Researcher: The target is a DUF3284 domain-containing protein from Bacillota, with this sequence: MQTTIRLNVNDKDLFEIMERSLLQEVNAQGKKQYKPSDIGKGFSYTKRSGKRQVKVHILNWKKPHLYEARFTSDQDMIEVAYQLDPISDRQVDVTYKEVYRKNGKDKSTFTTRLVEKKAVKQAVRMLKAVEKAIQEDHSS

The starting nanobody, numbered sequentially along its chain, is: QVQLVETGGGLVQPGGSLRLSCTASGFKVSDSFMTWYRQAPGKQRELVAVILNKRSSTNYTDSVRGRFTISRDNTKNMVYLQMNSLKPEDTAVYYCNVNFYNSWGQGTQVTVSS

Modelled complex:
Amino acid sequence: MQTTIRLNVNDKDLFEIMERSLLQEVNAQGKKQYKPSDIGKGFSYTKRSGKRQVKVHILNWKKPHLYEARFTSDQDMIEVAYQLDPISDRQVDVTYKEVYRKNGKDKSTFTTRLVEKKAVKQAVRMLKAVEKAIQEDHSS
Amino acid sequence: QVQLVETGGGLVQPGGSLRLSCTASGFKVSDSFMTWYRQAPGKQRELVAVILNKRSSTNYTDSVRGRFTISRDNTKNMVYLQMNSLKPEDTAVYYCNVNFYNSWGQGTQVTVSS
């Protein structure tokens, strides 16, 4: 399931927030301090989400335009992609994609499409709130 | 290991105030993009507020703008949601989060009722 929205922000500013959020999560694992240059296609780590262990695998990392990752647990798999297509220095088209699958099942179902639809709507709302927060920072 | 624990929920009268706290361990809130979400019974989970990791710029959903304030205390490594002028429609479970991919915990219940 995917959607494209237009945000009135610079692509590099948005990607920096994403990169910094990822670094915080990776470095919370405790043993090694990773730098931005350590993150790229093929990088992986494990995190906890509630009581579930989640393996994260970076599928694509092309600054400032593409972030794609797979999240795998004992129950399900989620793939997400953020694609940033600059329109100008002040405007970007963001395509958010999510693929949800239950373990051992490779096919899209009515239930997986509902999960994906809810996730897409939530991502759009989050991206718009981030847009407005960036714009307030620049106006102040 | 990242851990976020929400506290400060409770029962309050309409027009009352509550301060929710999000205690973070495993990372620094000062360096983090932080969010608050809420979910009312039978409703879709919704974004409430964001705070950026630079200059602490914030944004709010329209239904809470002017009533709720997100902030952080770097000394205590906590994020807050100050909720003023509470209304029955603010009744929900409130969650904090630290990343672009949302992982949900237990949250804290806020009930606004006379």

Modeller: Every structure and binding outcome here is a computational prediction, and none comes from an experiment.

Researcher: The first trial is G26F, in the binder's CDR1. What happens?

Modeller: It is computed to be roughly neutral. G26 only grazes the target's A28, while phenylalanine rests against it. Such a small patch probably offers the ring little burial. The starting sequence remains the working design.

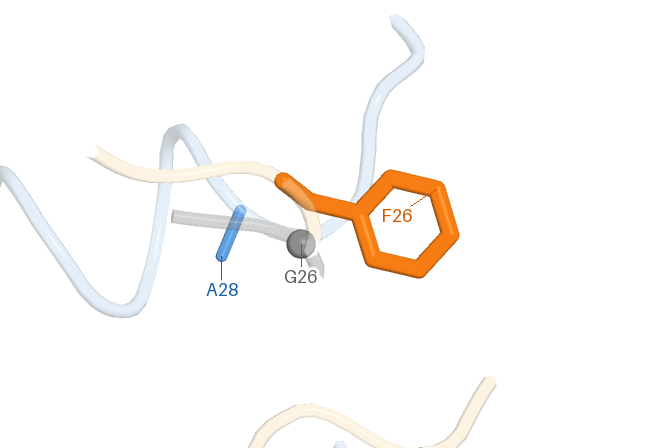
G26F beside the target's A28, with the old side chain gray, the new one orange and target residues blue, as in all close-ups. The close-ups each come from a single predicted structure, whose polar contacts are dashed; the text goes by what most predictions agree on, which may be fewer bonds.

Researcher: What about D31G+F100W+Y101G?

Modeller: That combination is computed to be unfavorable. In the working design, D31 of CDR1 forms a salt bridge with the target's R20. In CDR3, F100 lies among the target's I17, M18, S21, Y82 and M126, and Y101 meets F71, I78 and V80. The variant has no reliable binding pose, and no single substitution can be blamed.

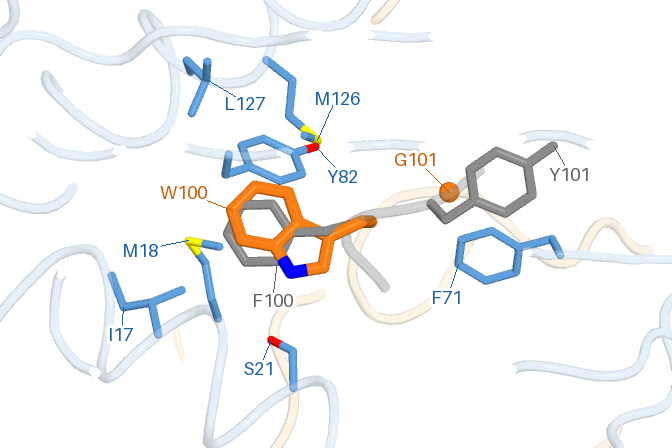
F100W and Y101G with the target's I17, M18, F71, Y82 and M126.

Researcher: And F27T+T58G+N59D?

Modeller: This is computed to be strongly unfavorable. F27 in CDR1 brushes the target's Q24 and A28. In CDR2, T58 skims A133 and E136, and N59 leans on K132 and A133. An aspartate might suit the target's K132 or be repelled by E136, but the variant's placement is too uncertain to tell.

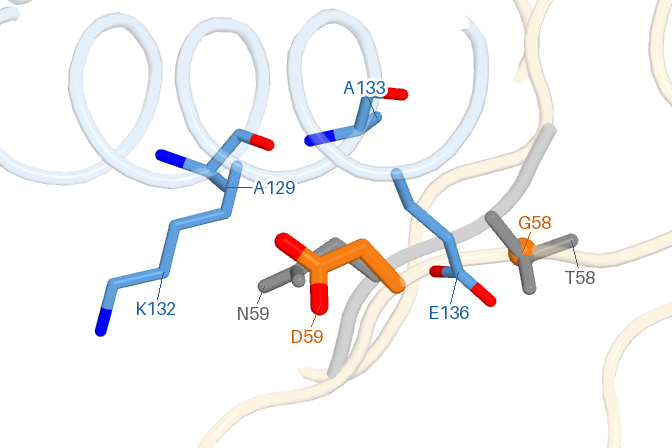
N59D and T58G, overlaid on the earlier pose, with the target's A129, K132, A133 and E136.

Researcher: Is L52I, in CDR2, tolerated?

Modeller: No, it is computed to be highly unfavorable. L52 nestles against the target's helical I17, A133 and I134, whereas the variant cannot be placed with confidence. Isoleucine is just as hydrophobic but branches nearer the backbone, which suggests that shape matters here.

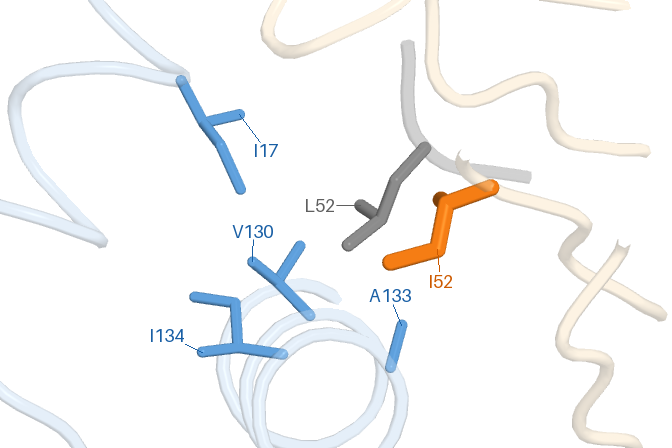
L52I with the target's I17, V130, A133 and I134.

Researcher: How does L52W compare with the working design?

Modeller: Tryptophan is also computed to be strongly unfavorable, with no dependable pose. Its ring may be too large for the space leucine fills by the target's I17, A133 and I134. Both replacements point to a need for a close fit, so L52 stays.

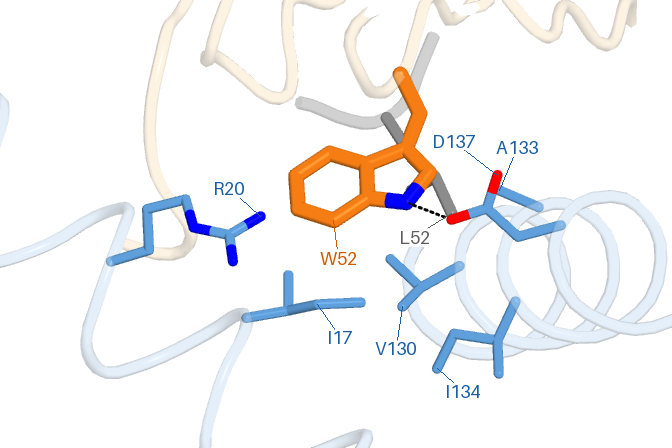
L52W with the target's I17, R20, A133, I134 and D137.

Researcher: What comes of D31Y+N59W+F100I?

Modeller: The set is computed to be unfavorable. It removes the charge that pairs with the target's R20, adds bulk beside K132 and A133, and takes the ring away from M18, Y82 and M126. Without a trustworthy pose, these effects cannot be separated.

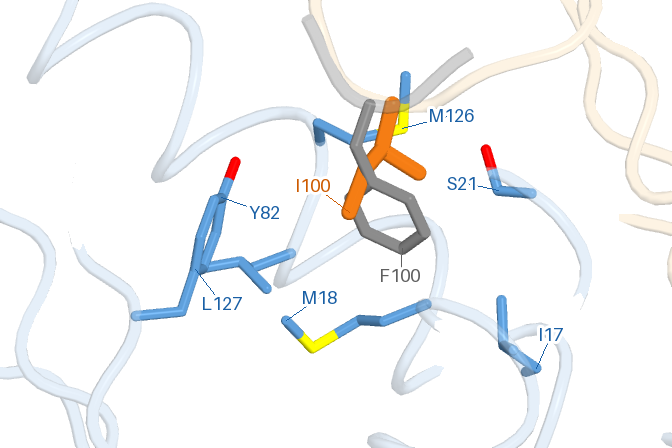
F100I with the target's I17, M18, Y82 and M126.

Researcher: Next is R55K+Y101M+S103T.

Modeller: This trial is computed to be strongly favorable and becomes the working design. In CDR2, K55 still touches the target's D137 but lacks the salt bridge R55 made. In CDR3, Y101 lay against the target's F71, I78 and V80, while M101 sits against S21, L22, E25 and Y67, its backbone hydrogen-bonded to K47. S103 bonded to the target's S49, while T103 bonds to E25 and K47.

Elsewhere, the binder's N99 loses its hydrogen bond to E25. Its F27 gains contact with Q24, its L47 meets M126, and its Q44 bonds to the backbone of K118. Flexible methionine and threonine's hydroxyl may help CDR3 settle between the target's helix and strands, but the credit belongs to the set.

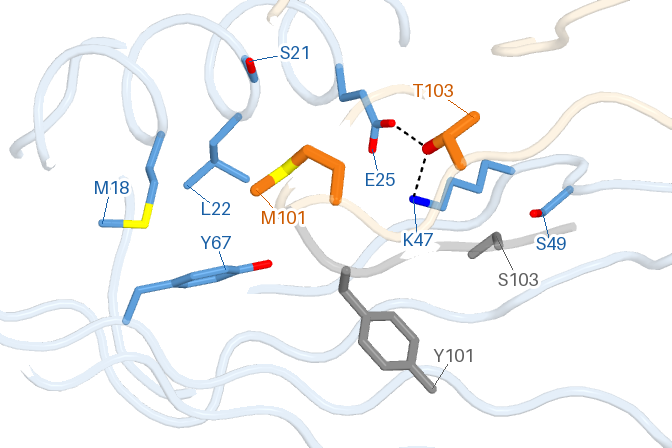
Y101M and S103T, with the old binder overlaid on the new pose, near the target's S21, L22, E25, K47, S49 and Y67.

Researcher: What does S57G do in CDR2?

Modeller: It is computed to be unfavorable. S57 contacts the target's A133 and D137 and hydrogen-bonds to the latter, whereas glycine offers only a backbone bond to D137. Backbone bonds to the target's Q122 and E136 appear, but the binder's Q3, Y37 and Q44 lose contacts, and its K54 sits near the like-charged R20. Serine may help steady this edge of the interface, and it is kept.

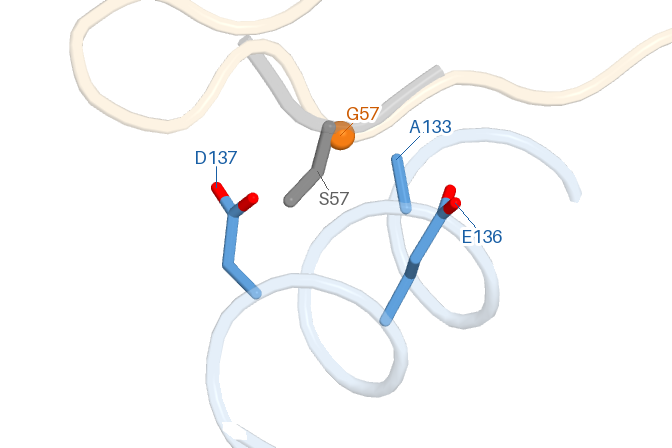
S57G with the target's A133, E136 and D137.

Researcher: And K28G, in CDR1?

Modeller: That one is computed to be favorable and joins the working design. Lysine and glycine both make only glancing contact with the target's Q24. The binder's Q1 now meets R48 and its D31 lies against R20, while its F27 loses contact with Q24. Glycine may let the loop relax, though the local contacts do not explain the gain.

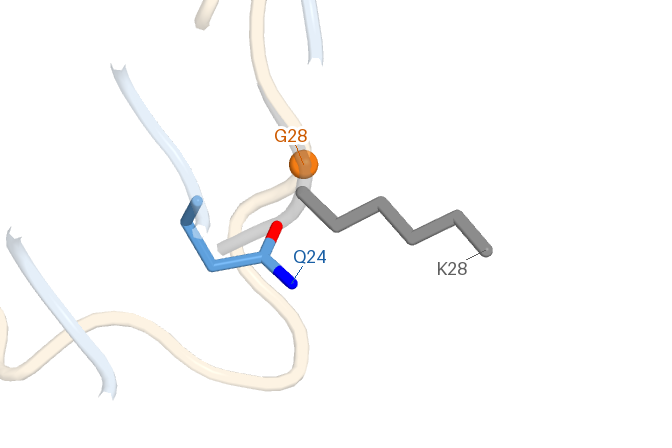
K28G beside the target's Q24.

Researcher: How does F100W fare alone?

Modeller: By a wide margin, it is computed to be unfavorable. F100 now occupies a pocket formed by the target's I17, M18, Y82, M126 and L127, with a backbone hydrogen bond to Y67. Tryptophan keeps all that and also reaches L14, while the binder's R45 loses a hydrogen bond to Q122. The larger ring may crowd the pocket despite the added contact. F100 stays.

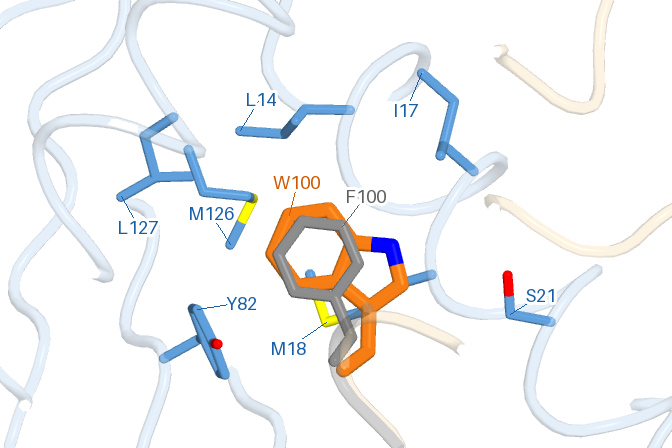
F100W with the target's L14, I17, M18, Y82, M126 and L127.

Researcher: What about L52Q+F100D+N102D?

Modeller: Together they are computed to be very unfavorable, and the pose becomes unreliable. L52 and F100 both cover hydrophobic target surface, while N102 in CDR3 touches the target's F71 and bonds through its backbone to S49. Burying polar or charged groups at such sites is usually costly, which is a plausible cause.

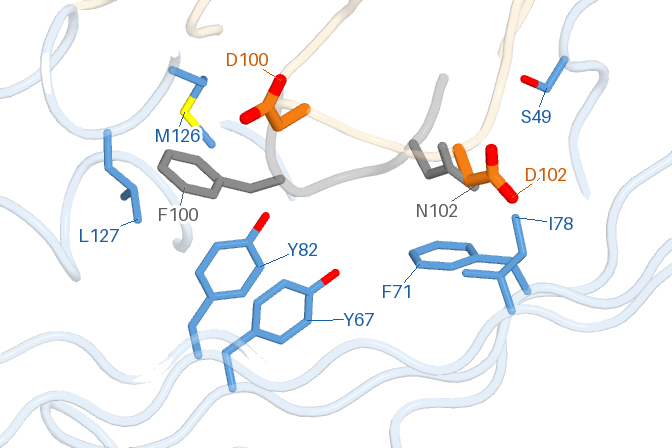
F100D and N102D, overlaid on the earlier pose, with the target's S49, Y67, F71, Y82 and M126.

Researcher: And G28S+S57Y+T103H?

Modeller: This too is computed to be strongly unfavorable. G28 lies just within reach of the target's Q24, S57 hydrogen-bonds to D137, and T103 bonds to E25 and K47. Rings may not fit where those small hydroxyl side chains sit, but the variant has no credible pose in which to check that.

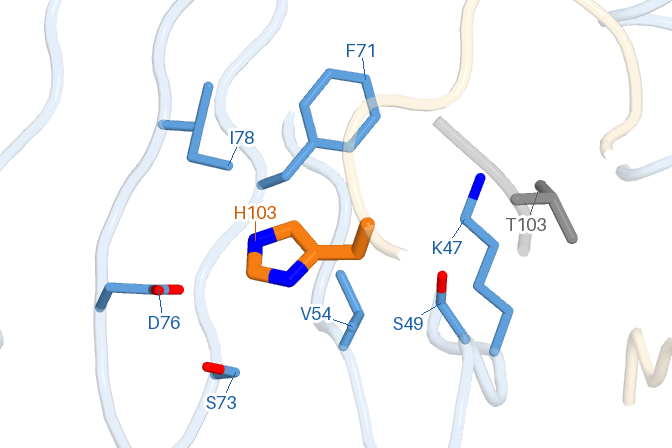
T103H, overlaid on the earlier pose, with the target's K47, S49, F71 and I78.

Researcher: What happens with D31G by itself?

Modeller: It is computed to be favorable and is carried into the working design. D31 lay against the target's R20 and Q24 and formed a salt bridge with R20, while glycine merely skirts R20, S21 and Q24. The binder's F27 regains Q24 and its K54 meets R20, though its L47 loses M126 and A129, and its L52 loses I17. An exposed salt bridge can be worth little, and glycine may let CDR1 sit more comfortably against the helix.

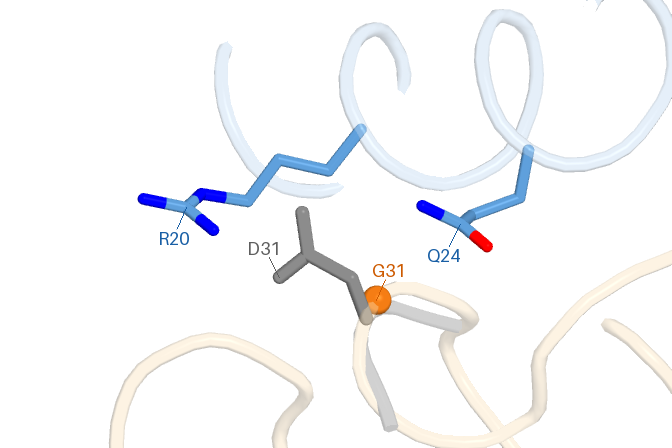
D31G with the target's R20 and Q24.

Researcher: How about G26P+S32G+F100I?

Modeller: The result is computed to be strongly unfavorable. Positions 26 and 32 in CDR1 touch the target only lightly, before and after. I100 keeps the target's M18, Y82 and M126 but loses I17, L127 and the backbone bond to Y67. The binder's G28, Q44 and N53 also lose hydrogen bonds, although its K55 and S57 gain bonds to the backbone of D137. An underfilled pocket could be responsible, as could a reshaped CDR1.

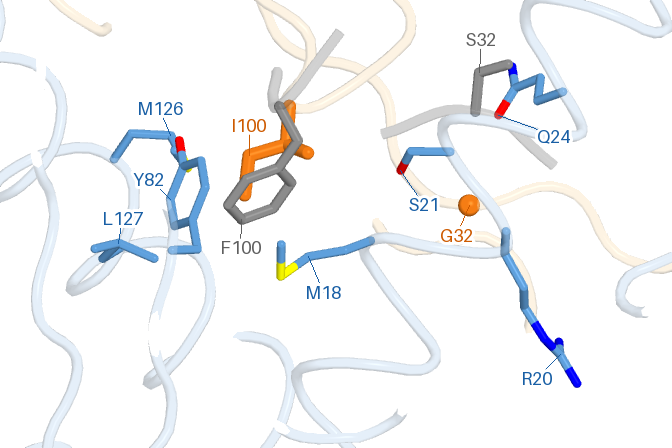
F100I and S32G with the target's M18, S21, Q24, Y82, M126 and L127.

Researcher: Does F27I make a difference?

Modeller: It is computed to be about neutral. F27 rests on the target's Q24, and isoleucine touches both Q24 and E25. This polar surface seems not to require an aromatic ring. The working design keeps F27.

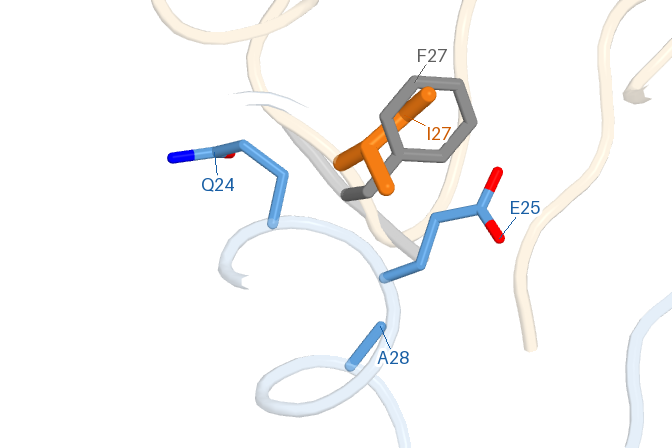
F27I with the target's Q24, E25 and A28.

Researcher: And N99S, in CDR3?

Modeller: Predicted binding is essentially unchanged, so N99 remains. Asparagine and serine both touch the target's M126, suggesting that the amide adds little in this pose.

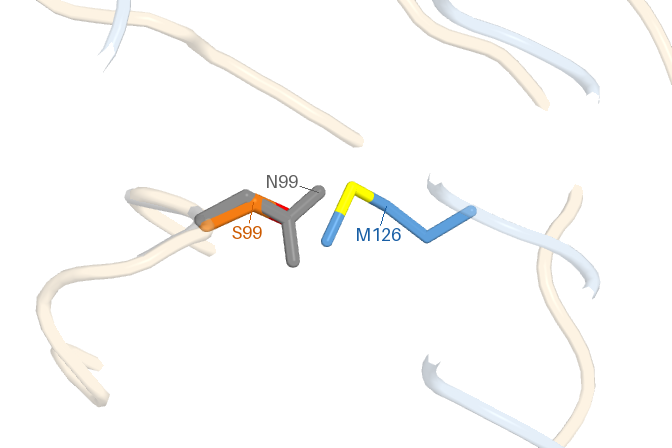
N99S beside the target's M126.

Researcher: What does F33N do in CDR1?

Modeller: It is computed to be close to neutral and is not adopted. F33 contacts the target's I17 and V130, with a backbone hydrogen bond to S21. Asparagine loses only V130. Meanwhile, the binder's L47 meets M126 and A129 and its S57 lies against D137, which may compensate.

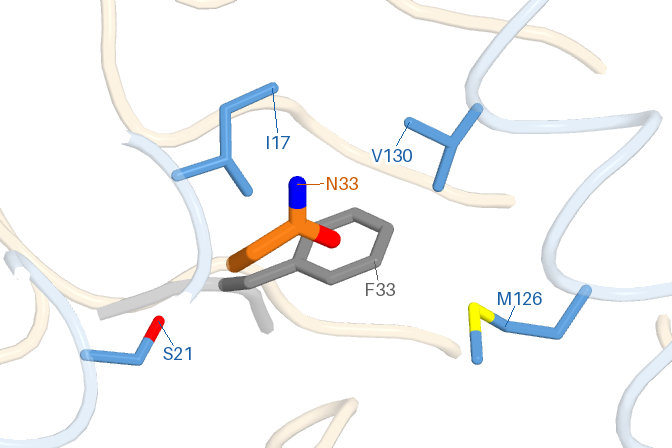
F33N with the target's I17, S21, M126 and V130.

Researcher: Which design is best overall?

Modeller: The one carrying K28G+D31G+R55K+Y101M+S103T, which is computed to be far more favorable than the start and has a confidently predicted interface: QVQLVETGGGLVQPGGSLRLSCTASGFGVSGSFMTWYRQAPGKQRELVAVILNKKSSTNYTDSVRGRFTISRDNTKNMVYLQMNSLKPEDTAVYYCNVNFMNTWGQGTQVTVSS

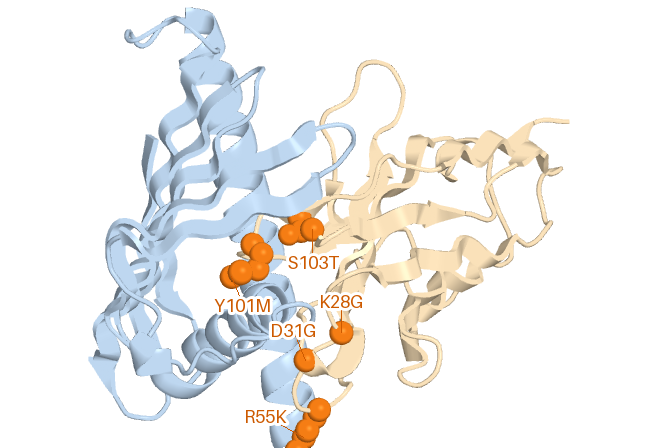
The final complex, with the target pale blue, the binder pale orange and side chains that differ from the start as orange spheres.

Researcher: So what does this target want from a binder?

Modeller: The predictions favor closely fitted hydrophobic side chains: phenylalanine at binder position 100, in the pocket lined by the target's I17, M18, Y82, M126 and L127, and leucine at 52, against A133 and I134. They favor M101 and T103, introduced together with K55, in a pose where CDR3 meets the target's L22, E25, K47 and Y67 and the binder's backbone bonds to the strand around S49. Serine at 57 supplies a hydrogen bond to the target's D137. In CDR1, glycine is preferred over the original charged residues at 28 and 31, even at the cost of a salt bridge. Positions 26, 27, 33 and 99 each tolerate the single substitution tried.

The predictions argue against tryptophan at 52 or 100, isoleucine at 52 and glycine at 57. Polar or charged groups at 52 and 100, and rings at 57 and 103, also look risky, though they appear only in combinations. Throughout, fit seems to matter more than added bulk.